Antibody swaps against a HEPN domain protein

The target is a HEPN domain-containing protein from Planctomycetia.

Target sequence: MSDTRLMDLEAAWREREIEAAKLVADHPSTGLALRIYALEIRLKTLICKTLAIPFLPRQCKTHAIDELIVFTGFSSELDDPANAGIRQNWELLVDFARNRLNGIRYLPAGALDGDDLALYLSALDDPKDGVWTWLSRHP

Starting antibody Fv, with heavy (HC) and light (LC) chains each numbered sequentially: VH: QVQLQQSGPELEKPGASVKISCKASGYTFTDYHMNWVKQSHGKSLEWIGLIYPKAGVTSYNQKFRGKATLTVDKSSSTAYMDLLSLTSEDSAVYFCARTGPRPSDLGYWGSGTPVTVSS VL: DIELTQSPAIMSASPGEKVTMTCSASSSVRSVHWYQQKSGTSPKRWIYDTSNLASGVPGRFSGSGSGNSYSLTISSVEAEDDATYYCQQSSNSPRTFGSGTKVEIK

Predicted structure:
Amino acid sequence: MSDTRLMDLEAAWREREIEAAKLVADHPSTGLALRIYALEIRLKTLICKTLAIPFLPRQCKTHAIDELIVFTGFSSELDDPANAGIRQNWELLVDFARNRLNGIRYLPAGALDGDDLALYLSALDDPKDGVWTWLSRHP
Amino acid sequence: QVQLQQSGPELEKPGASVKISCKASGYTFTDYHMNWVKQSHGKSLEWIGLIYPKAGVTSYNQKFRGKATLTVDKSSSTAYMDLLSLTSEDSAVYFCARTGPRPSDLGYWGSGTPVTVSS
Amino acid sequence: DIELTQSPAIMSASPGEKVTMTCSASSSVRSVHWYQQKSGTSPKRWIYDTSNLASGVPGRFSGSGSGNSYSLTISSVEAEDDATYYCQQSSNSPRTFGSGTKVEIK
């Protein structure tokens, strides 16, 4: 069984981000799904970096971003009152990943409302309180 | 402490529009979603939608698209809901409600704004 | 939309009785929240994430459940518990509420 390497995870989330950027305007459900996949992969890279190892531990081979955040060692930052906005956005994305992400592959194009798209993209990318923004402040 | 002060009762005719306000205090307004909820005649509650004040981004219950419009004024920490083309079915009490630390529950509720649409 | 069915719609109880009300979801949800509303007032968050009591809620209240079936129990009702109790889910958009259980204390 081959190991999941940090360098491959690094390339993979960047590729998902490029793909999402091309798709989100015309194919918002797929574009957002790719952003959440990139987030999952980015969390896995942060786990490897926290542990200072070049491969993903077997115990971290999960799609559950709320489990992955614990293994990064950063989850307690979400409990800081100064990060209340980040916490709101994190929980929104966790709920999406758990409850809606898998189901959108079975729905017709356009099933994700444009207002909902903007809400989830803001949760990722807000300059102060975006989850992606927050995680980018870590090595 | 968190307070949500809503505008007073409205009496309107069918076809009119109304704008309800919800002034927030005691917390950083832009950090939390603001929800709106309809309660008809003290009956069950219907979620109308939410607004994320930082970005002005909204998410609506499909049932209320075209009926309700949610906006904010960040400088006054006030959320607004416009109800358009009123009918007798819009007669209800309307609440604003801020999320708790997580966006899934409604931790703080305004006092409610009664709207009566008379023929 | 996920439909939440509350049962019973109305119940009477005498002080000291144990009461249990249910909230049944049309599809599996991660958790439910409960709100207490007294006549003429705004709802108050009562129980969140299925089993956590909101601040100031007396210990005689408890919540439990998973998947499609949730309940709120009052171990020994008191006169101040006279209210309508609503369950709510946010696992799927739109967020939905149950129709309520009205508890009347004699």

All structures and effects on binding described here are computer predictions, not laboratory measurements.

1. What does HC Asp31Ser do in CDR-H1? It ranks lower than the starting design, which remains the reference, meaning the best design so far. Aspartate rests against target Gly85, while serine only grazes that area. Losing this packing may outweigh any relief from removing a negative charge near target Asp129.

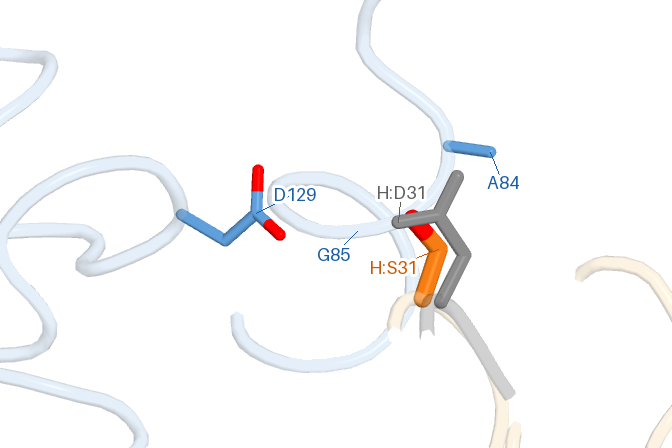
HC Asp31Ser, with the old side chain gray, the new one orange, and target Ala84, Gly85 and Asp129 blue. These views use one predicted model apiece and draw its polar contacts as dashes; a bond that most other predictions lack is treated as absent in the text.

2. How do HC Tyr52Thr and LC Ser93Phe fare together? The pair is predicted to stabilize the complex and becomes the reference. In CDR-L3, serine hardly reaches the target, whereas phenylalanine packs against target Leu92, Asp116, Leu119 and Tyr120. Neighboring LC Asn92 gains a hydrogen bond to target Arg100. In CDR-H2, threonine gives up tyrosine's hydrogen bond to target Asn89. Covering a largely hydrophobic patch plausibly explains the gain, though neither swap is tested alone.

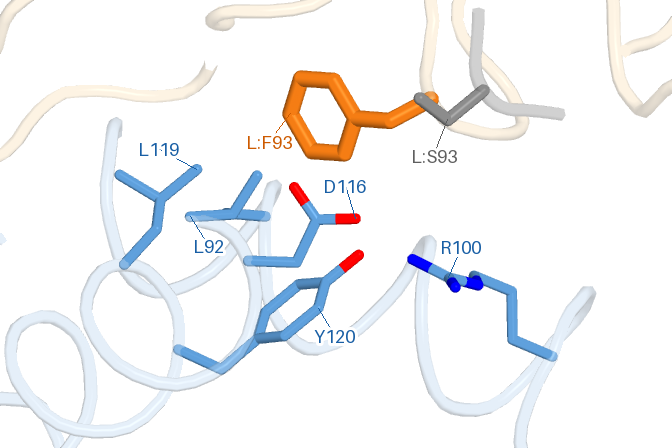
LC Ser93Phe with target Leu92, Arg100, Asp116, Leu119 and Tyr120.

3. What follows from HC Thr52Arg? The ranking is essentially unchanged, so threonine stays. Where threonine only brushes target Leu119, arginine hydrogen-bonds to target Asn89 and forms salt bridges with Asp126 and Asp129. The cost of desolvating and ordering a long, charged side chain may cancel these gains.

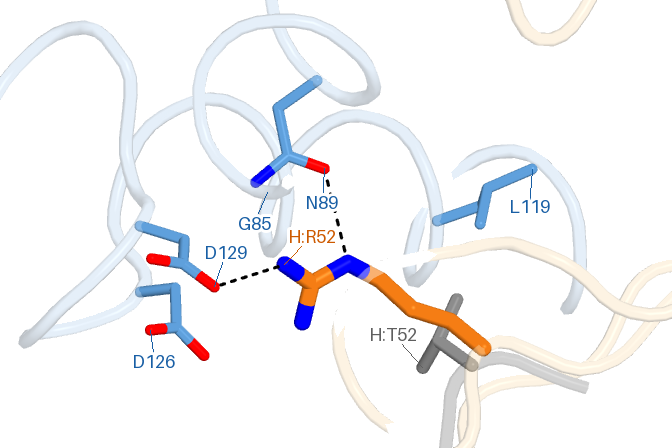
HC Thr52Arg with target Gly85, Asn89, Leu119, Asp126 and Asp129.

4. What happens in CDR-H3 with HC Thr99Gly and Pro103Ile? The variant comes out far behind in the prediction and is dropped. In the reference, Thr99 hydrogen-bonds to target Gln88, and Pro103 lies against target Gln88, Glu91 and Leu92. The variant cannot be placed reliably, so its contacts are unknown. Adding glycine while removing proline may loosen the loop.

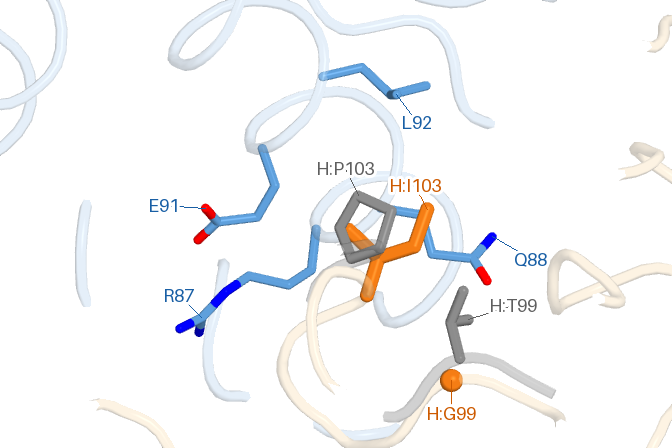
HC Thr99Gly and Pro103Ile with target Arg87, Gln88, Glu91 and Leu92.

5. How does HC Ala55Thr affect CDR-H2? It is computed to be unfavorable, and alanine stays. Both side chains only skim target Ser122 and Asp126, so the contacts do not explain the decline.

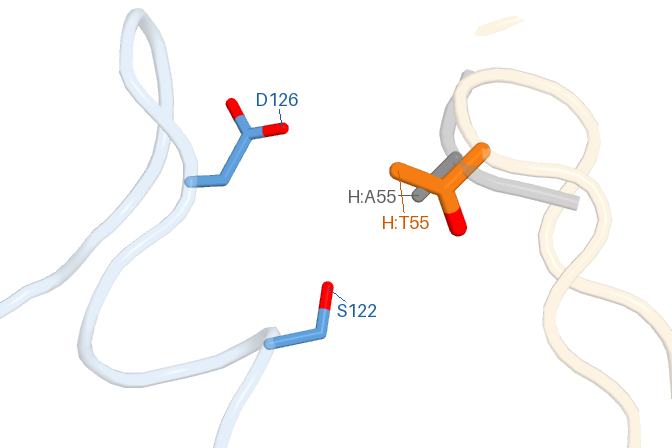
HC Ala55Thr with target Ser122 and Asp126.

6. Where do HC Thr99Arg and Pro103Leu leave the design? It ranks much lower, and the reference holds. Again no dependable binding arrangement emerges. Arginine may be too bulky to take over threonine's hydrogen bond to target Gln88, but the proline's packing is removed at the same time.

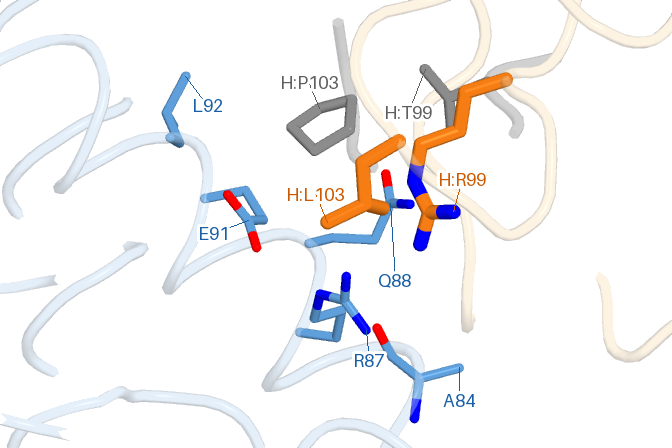
HC Thr99Arg and Pro103Leu, overlaid on the reference pose, with target Ala84, Arg87, Gln88, Glu91 and Leu92.

7. What about HC Val57Leu with HC Thr99Arg? These swaps are predicted to destabilize the complex severely and are discarded. Val57 in CDR-H2 packs against target Ala118 and Leu119, but the variant's position is too uncertain to show what leucine does. Rounds 4, 6 and 7 all replace Thr99, which suggests that it matters without isolating its effect.

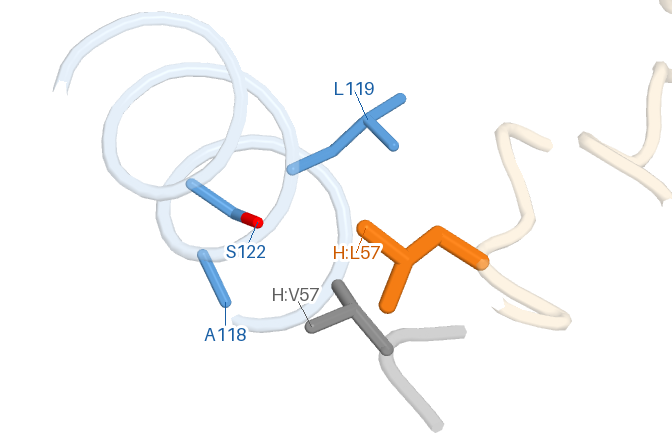
HC Val57Leu with target Ala118, Leu119 and Ser122.

8. What comes of HC Ser59Thr and LC Phe93Tyr? The pair is computed to be strongly unfavorable and is not kept. Threonine preserves serine's hydrogen bond to target Asp116 and adds packing on Asp115 and Leu119. Tyrosine retains only target Leu119 from phenylalanine's patch, and LC Asn92 loses its hydrogen bond to target Arg100. The added hydroxyl may fit the patch poorly, although threonine could share the blame.

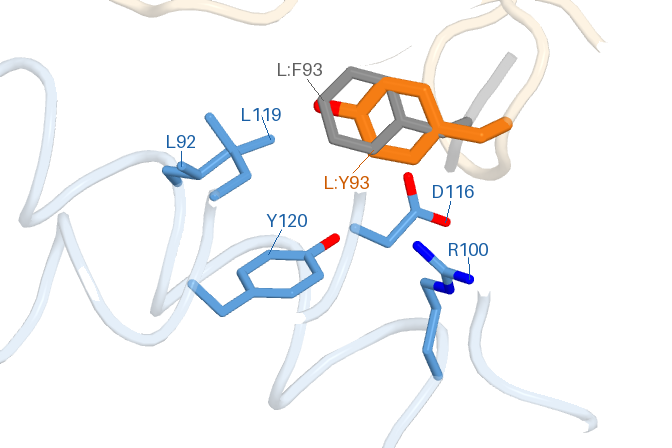
LC Phe93Tyr with target Leu92, Arg100, Asp116, Leu119 and Tyr120.

9. How do HC Asp31Val and Val57Ser compare with the reference? They rank far lower and are set aside. Val31 packs against target Ala84 just as aspartate does, while the smaller Ser57 keeps target Leu119 but loses Ala118. In CDR-H3, HC Pro101 loses its backbone hydrogen bond to target Gln88, and HC Arg102 its salt bridge to target Glu91. The antibody seems to shift, and gains elsewhere, including a salt bridge from HC Lys54 to target Asp126, evidently do not compensate.

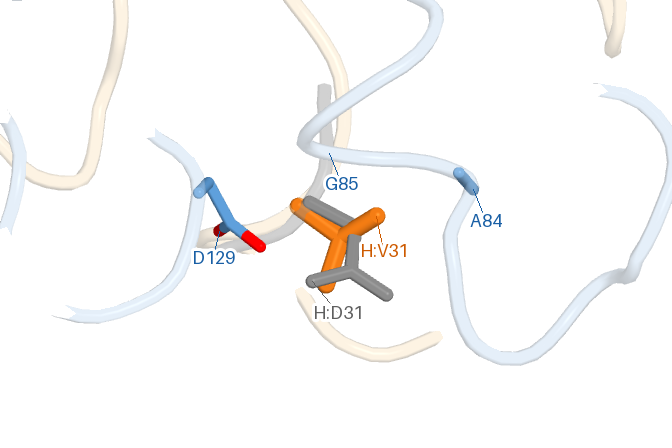
HC Asp31Val with target Ala84, Gly85 and Asp129.

10. What is the effect of LC Asn92His? The design comes out behind in the prediction, so asparagine stays. Its amide packs against and hydrogen-bonds to target Arg100, whereas histidine lies against target Asn99 instead. Losing the arginine contact is the likely cost.

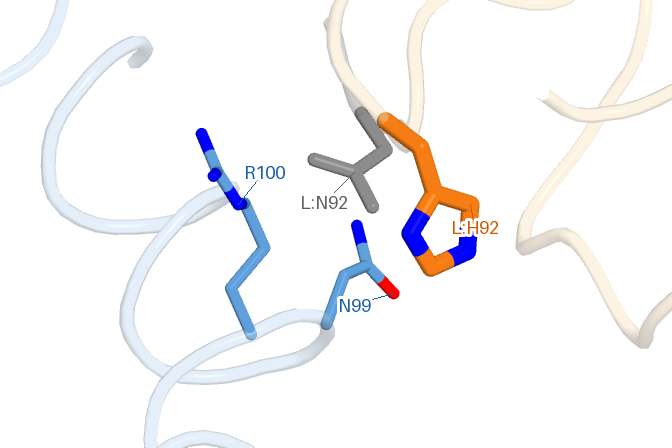
LC Asn92His with target Asn99 and Arg100.

11. What do HC His33Tyr and Pro103Tyr bring? Together they are computed to be favorable and form the new reference. Histidine in CDR-H1 is only loosely in touch with target Gln88, Asn89 and Leu92. Tyr33 packs against Gln88 and Leu92 and hydrogen-bonds to Asn89, probably helped by its longer reach. Tyr103 keeps only target Glu91 from proline's contacts. HC Arg102 trades target Glu91 for a salt bridge to Asp79 and a backbone hydrogen bond to Arg87, and LC Ser28 gains a backbone hydrogen bond to target Asn99. The credit cannot be divided between the swaps.

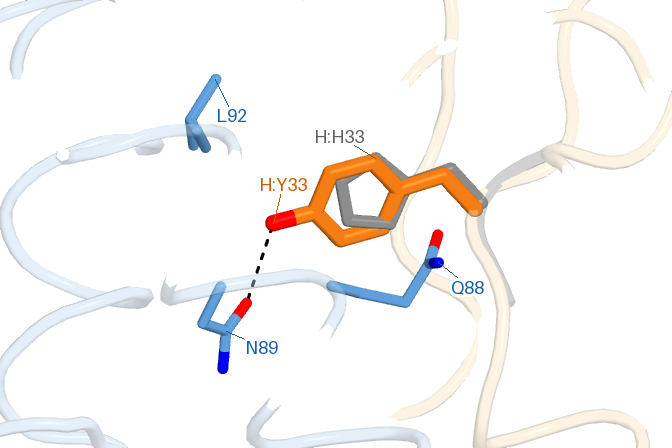
HC His33Tyr with target Gln88, Asn89 and Leu92.

12. How does HC Thr52His fare? It ranks higher and is carried forward. Like threonine, histidine makes only glancing contact, here with target Asn89 and Leu119. The benefit may be indirect, since HC Lys54 gains a salt bridge to target Asp126 and HC Asp31 packs against target Gly85 again.

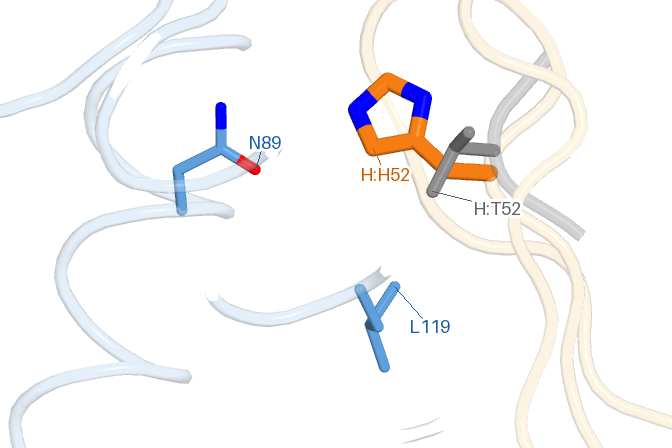
HC Thr52His with target Asn89 and Leu119.

13. What results from HC His52Gln, Lys54Asn, Thr58Met and Arg102Tyr? The set comes out ahead in the prediction and becomes the reference. Gln52 has no lasting contact, Asn54 gives up the salt bridge to target Asp126, and Met58 stays as peripheral as threonine. Tyr102 keeps the packing and backbone hydrogen bond to target Arg87 and also packs against target Asp79. HC Asp31 gains a salt bridge to target Lys128. Removing positive charges near the target's Arg87 and Lys128 may help, but no single swap can be credited.

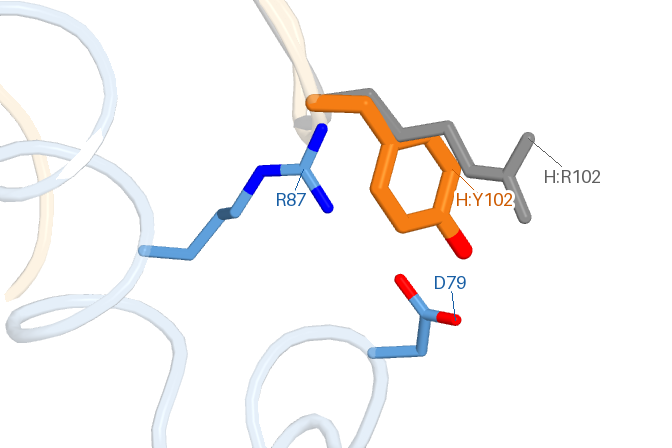
HC Arg102Tyr with target Asp79 and Arg87.

14. What if HC Tyr32Arg and Tyr102Met join LC Phe93Asp and Arg95Lys? The combination is predicted to destabilize the complex, and the reference stands. HC Arg32 keeps target Gln88 but loses Ala84, and HC Met102 lets go of target Asp79 and Arg87. LC Asp93 leaves the hydrophobic patch for a salt bridge to target Arg100, while sitting near the like-charged Asp116. LC position 95 has little contact either way. Lost aromatic packing is a plausible cause.

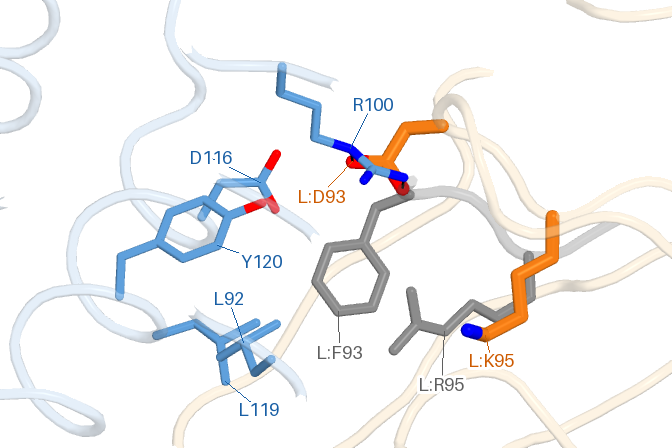
LC Phe93Asp and Arg95Lys with target Leu92, Arg100, Asp116, Leu119 and Tyr120.

15. What does HC Asp31Ser do in this background? It ranks about level, and aspartate is retained. Serine gives up packing on target Ala84 and the salt bridge to Lys128, but also avoids repulsion from target Asp129. These effects may balance. Comparison with round 1 shows that a swap's outcome can depend on its surroundings.

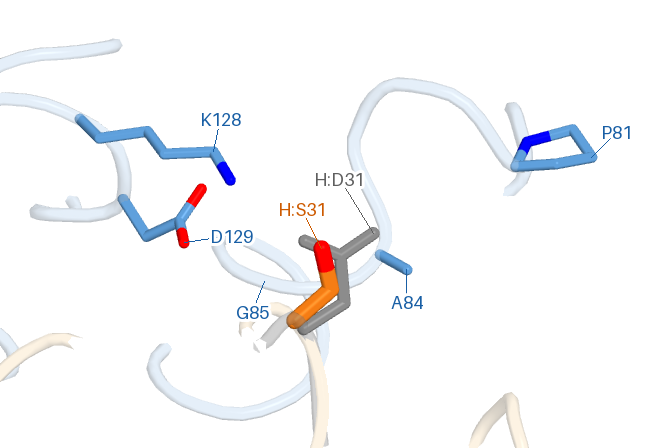
HC Asp31Ser with target Pro81, Ala84, Gly85, Lys128 and Asp129.

16. How do HC Thr30Lys and Tyr33Val turn out? They are computed to be highly unfavorable and are dropped. Lysine replaces a marginal threonine with a positive charge near target Lys128. Valine only grazes target Gln88, losing tyrosine's packing on Gln88, Leu92 and Leu119 and its hydrogen bond to Asn89. Both repulsion and the vacated space could contribute.

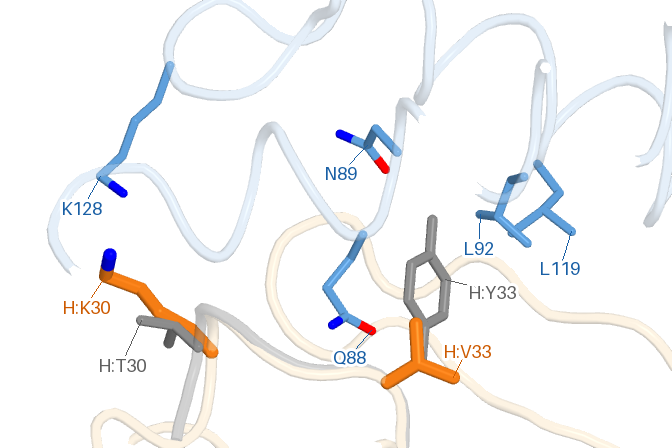
HC Thr30Lys and Tyr33Val with target Gln88, Asn89, Leu92, Leu119 and Lys128.

The best design is the reference from round 13, which ranks far higher than the start and has a confidently predicted interface. It carries HC His33Tyr, Tyr52Gln, Lys54Asn, Thr58Met, Arg102Tyr and Pro103Tyr, plus LC Ser93Phe.

Final sequence: VH: QVQLQQSGPELEKPGASVKISCKASGYTFTDYYMNWVKQSHGKSLEWIGLIQPNAGVMSYNQKFRGKATLTVDKSSSTAYMDLLSLTSEDSAVYFCARTGPYYSDLGYWGSGTPVTVSS VL: DIELTQSPAIMSASPGEKVTMTCSASSSVRSVHWYQQKSGTSPKRWIYDTSNLASGVPGRFSGSGSGNSYSLTISSVEAEDDATYYCQQSSNFPRTFGSGTKVEIK

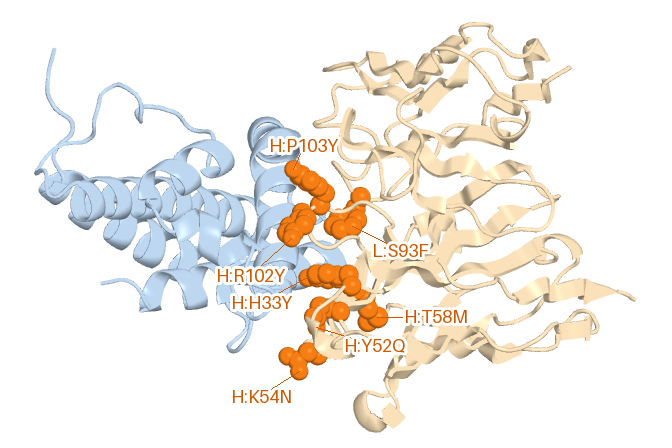
The final complex, with the target pale blue, the antibody pale orange, and side chains that differ from the start as orange spheres.

For this target, the predictions favor aromatic side chains against its helices: LC Phe93 on target Leu92, Leu119 and Tyr120, HC Tyr33 on target Gln88 and Leu92 with its hydroxyl reaching Asn89, and HC Tyr102 on target Asp79 and Arg87. HC Tyr32 covers target Ala84, and the compact HC Val57 covers target Ala118 and Leu119.

The favored design also keeps small polar partners: HC Thr99 and the Gly100 backbone for target Gln88, HC Ser59 for target Asp116, and LC Asn92 for target Arg100. Salt bridges join HC Arg65 to target Asp113 and Asp115, LC Arg30 to target Glu91 and Asp95, and HC Asp31 to target Lys128, though extra salt bridges alone do not ensure a higher rank.

The predictions argue against histidine at LC 92 and threonine at HC 55. On evidence from combined swaps, they also discourage replacing HC Thr99, shrinking HC Tyr33 or Val57, adding polarity at LC 93, and placing positive charge beside target Lys128.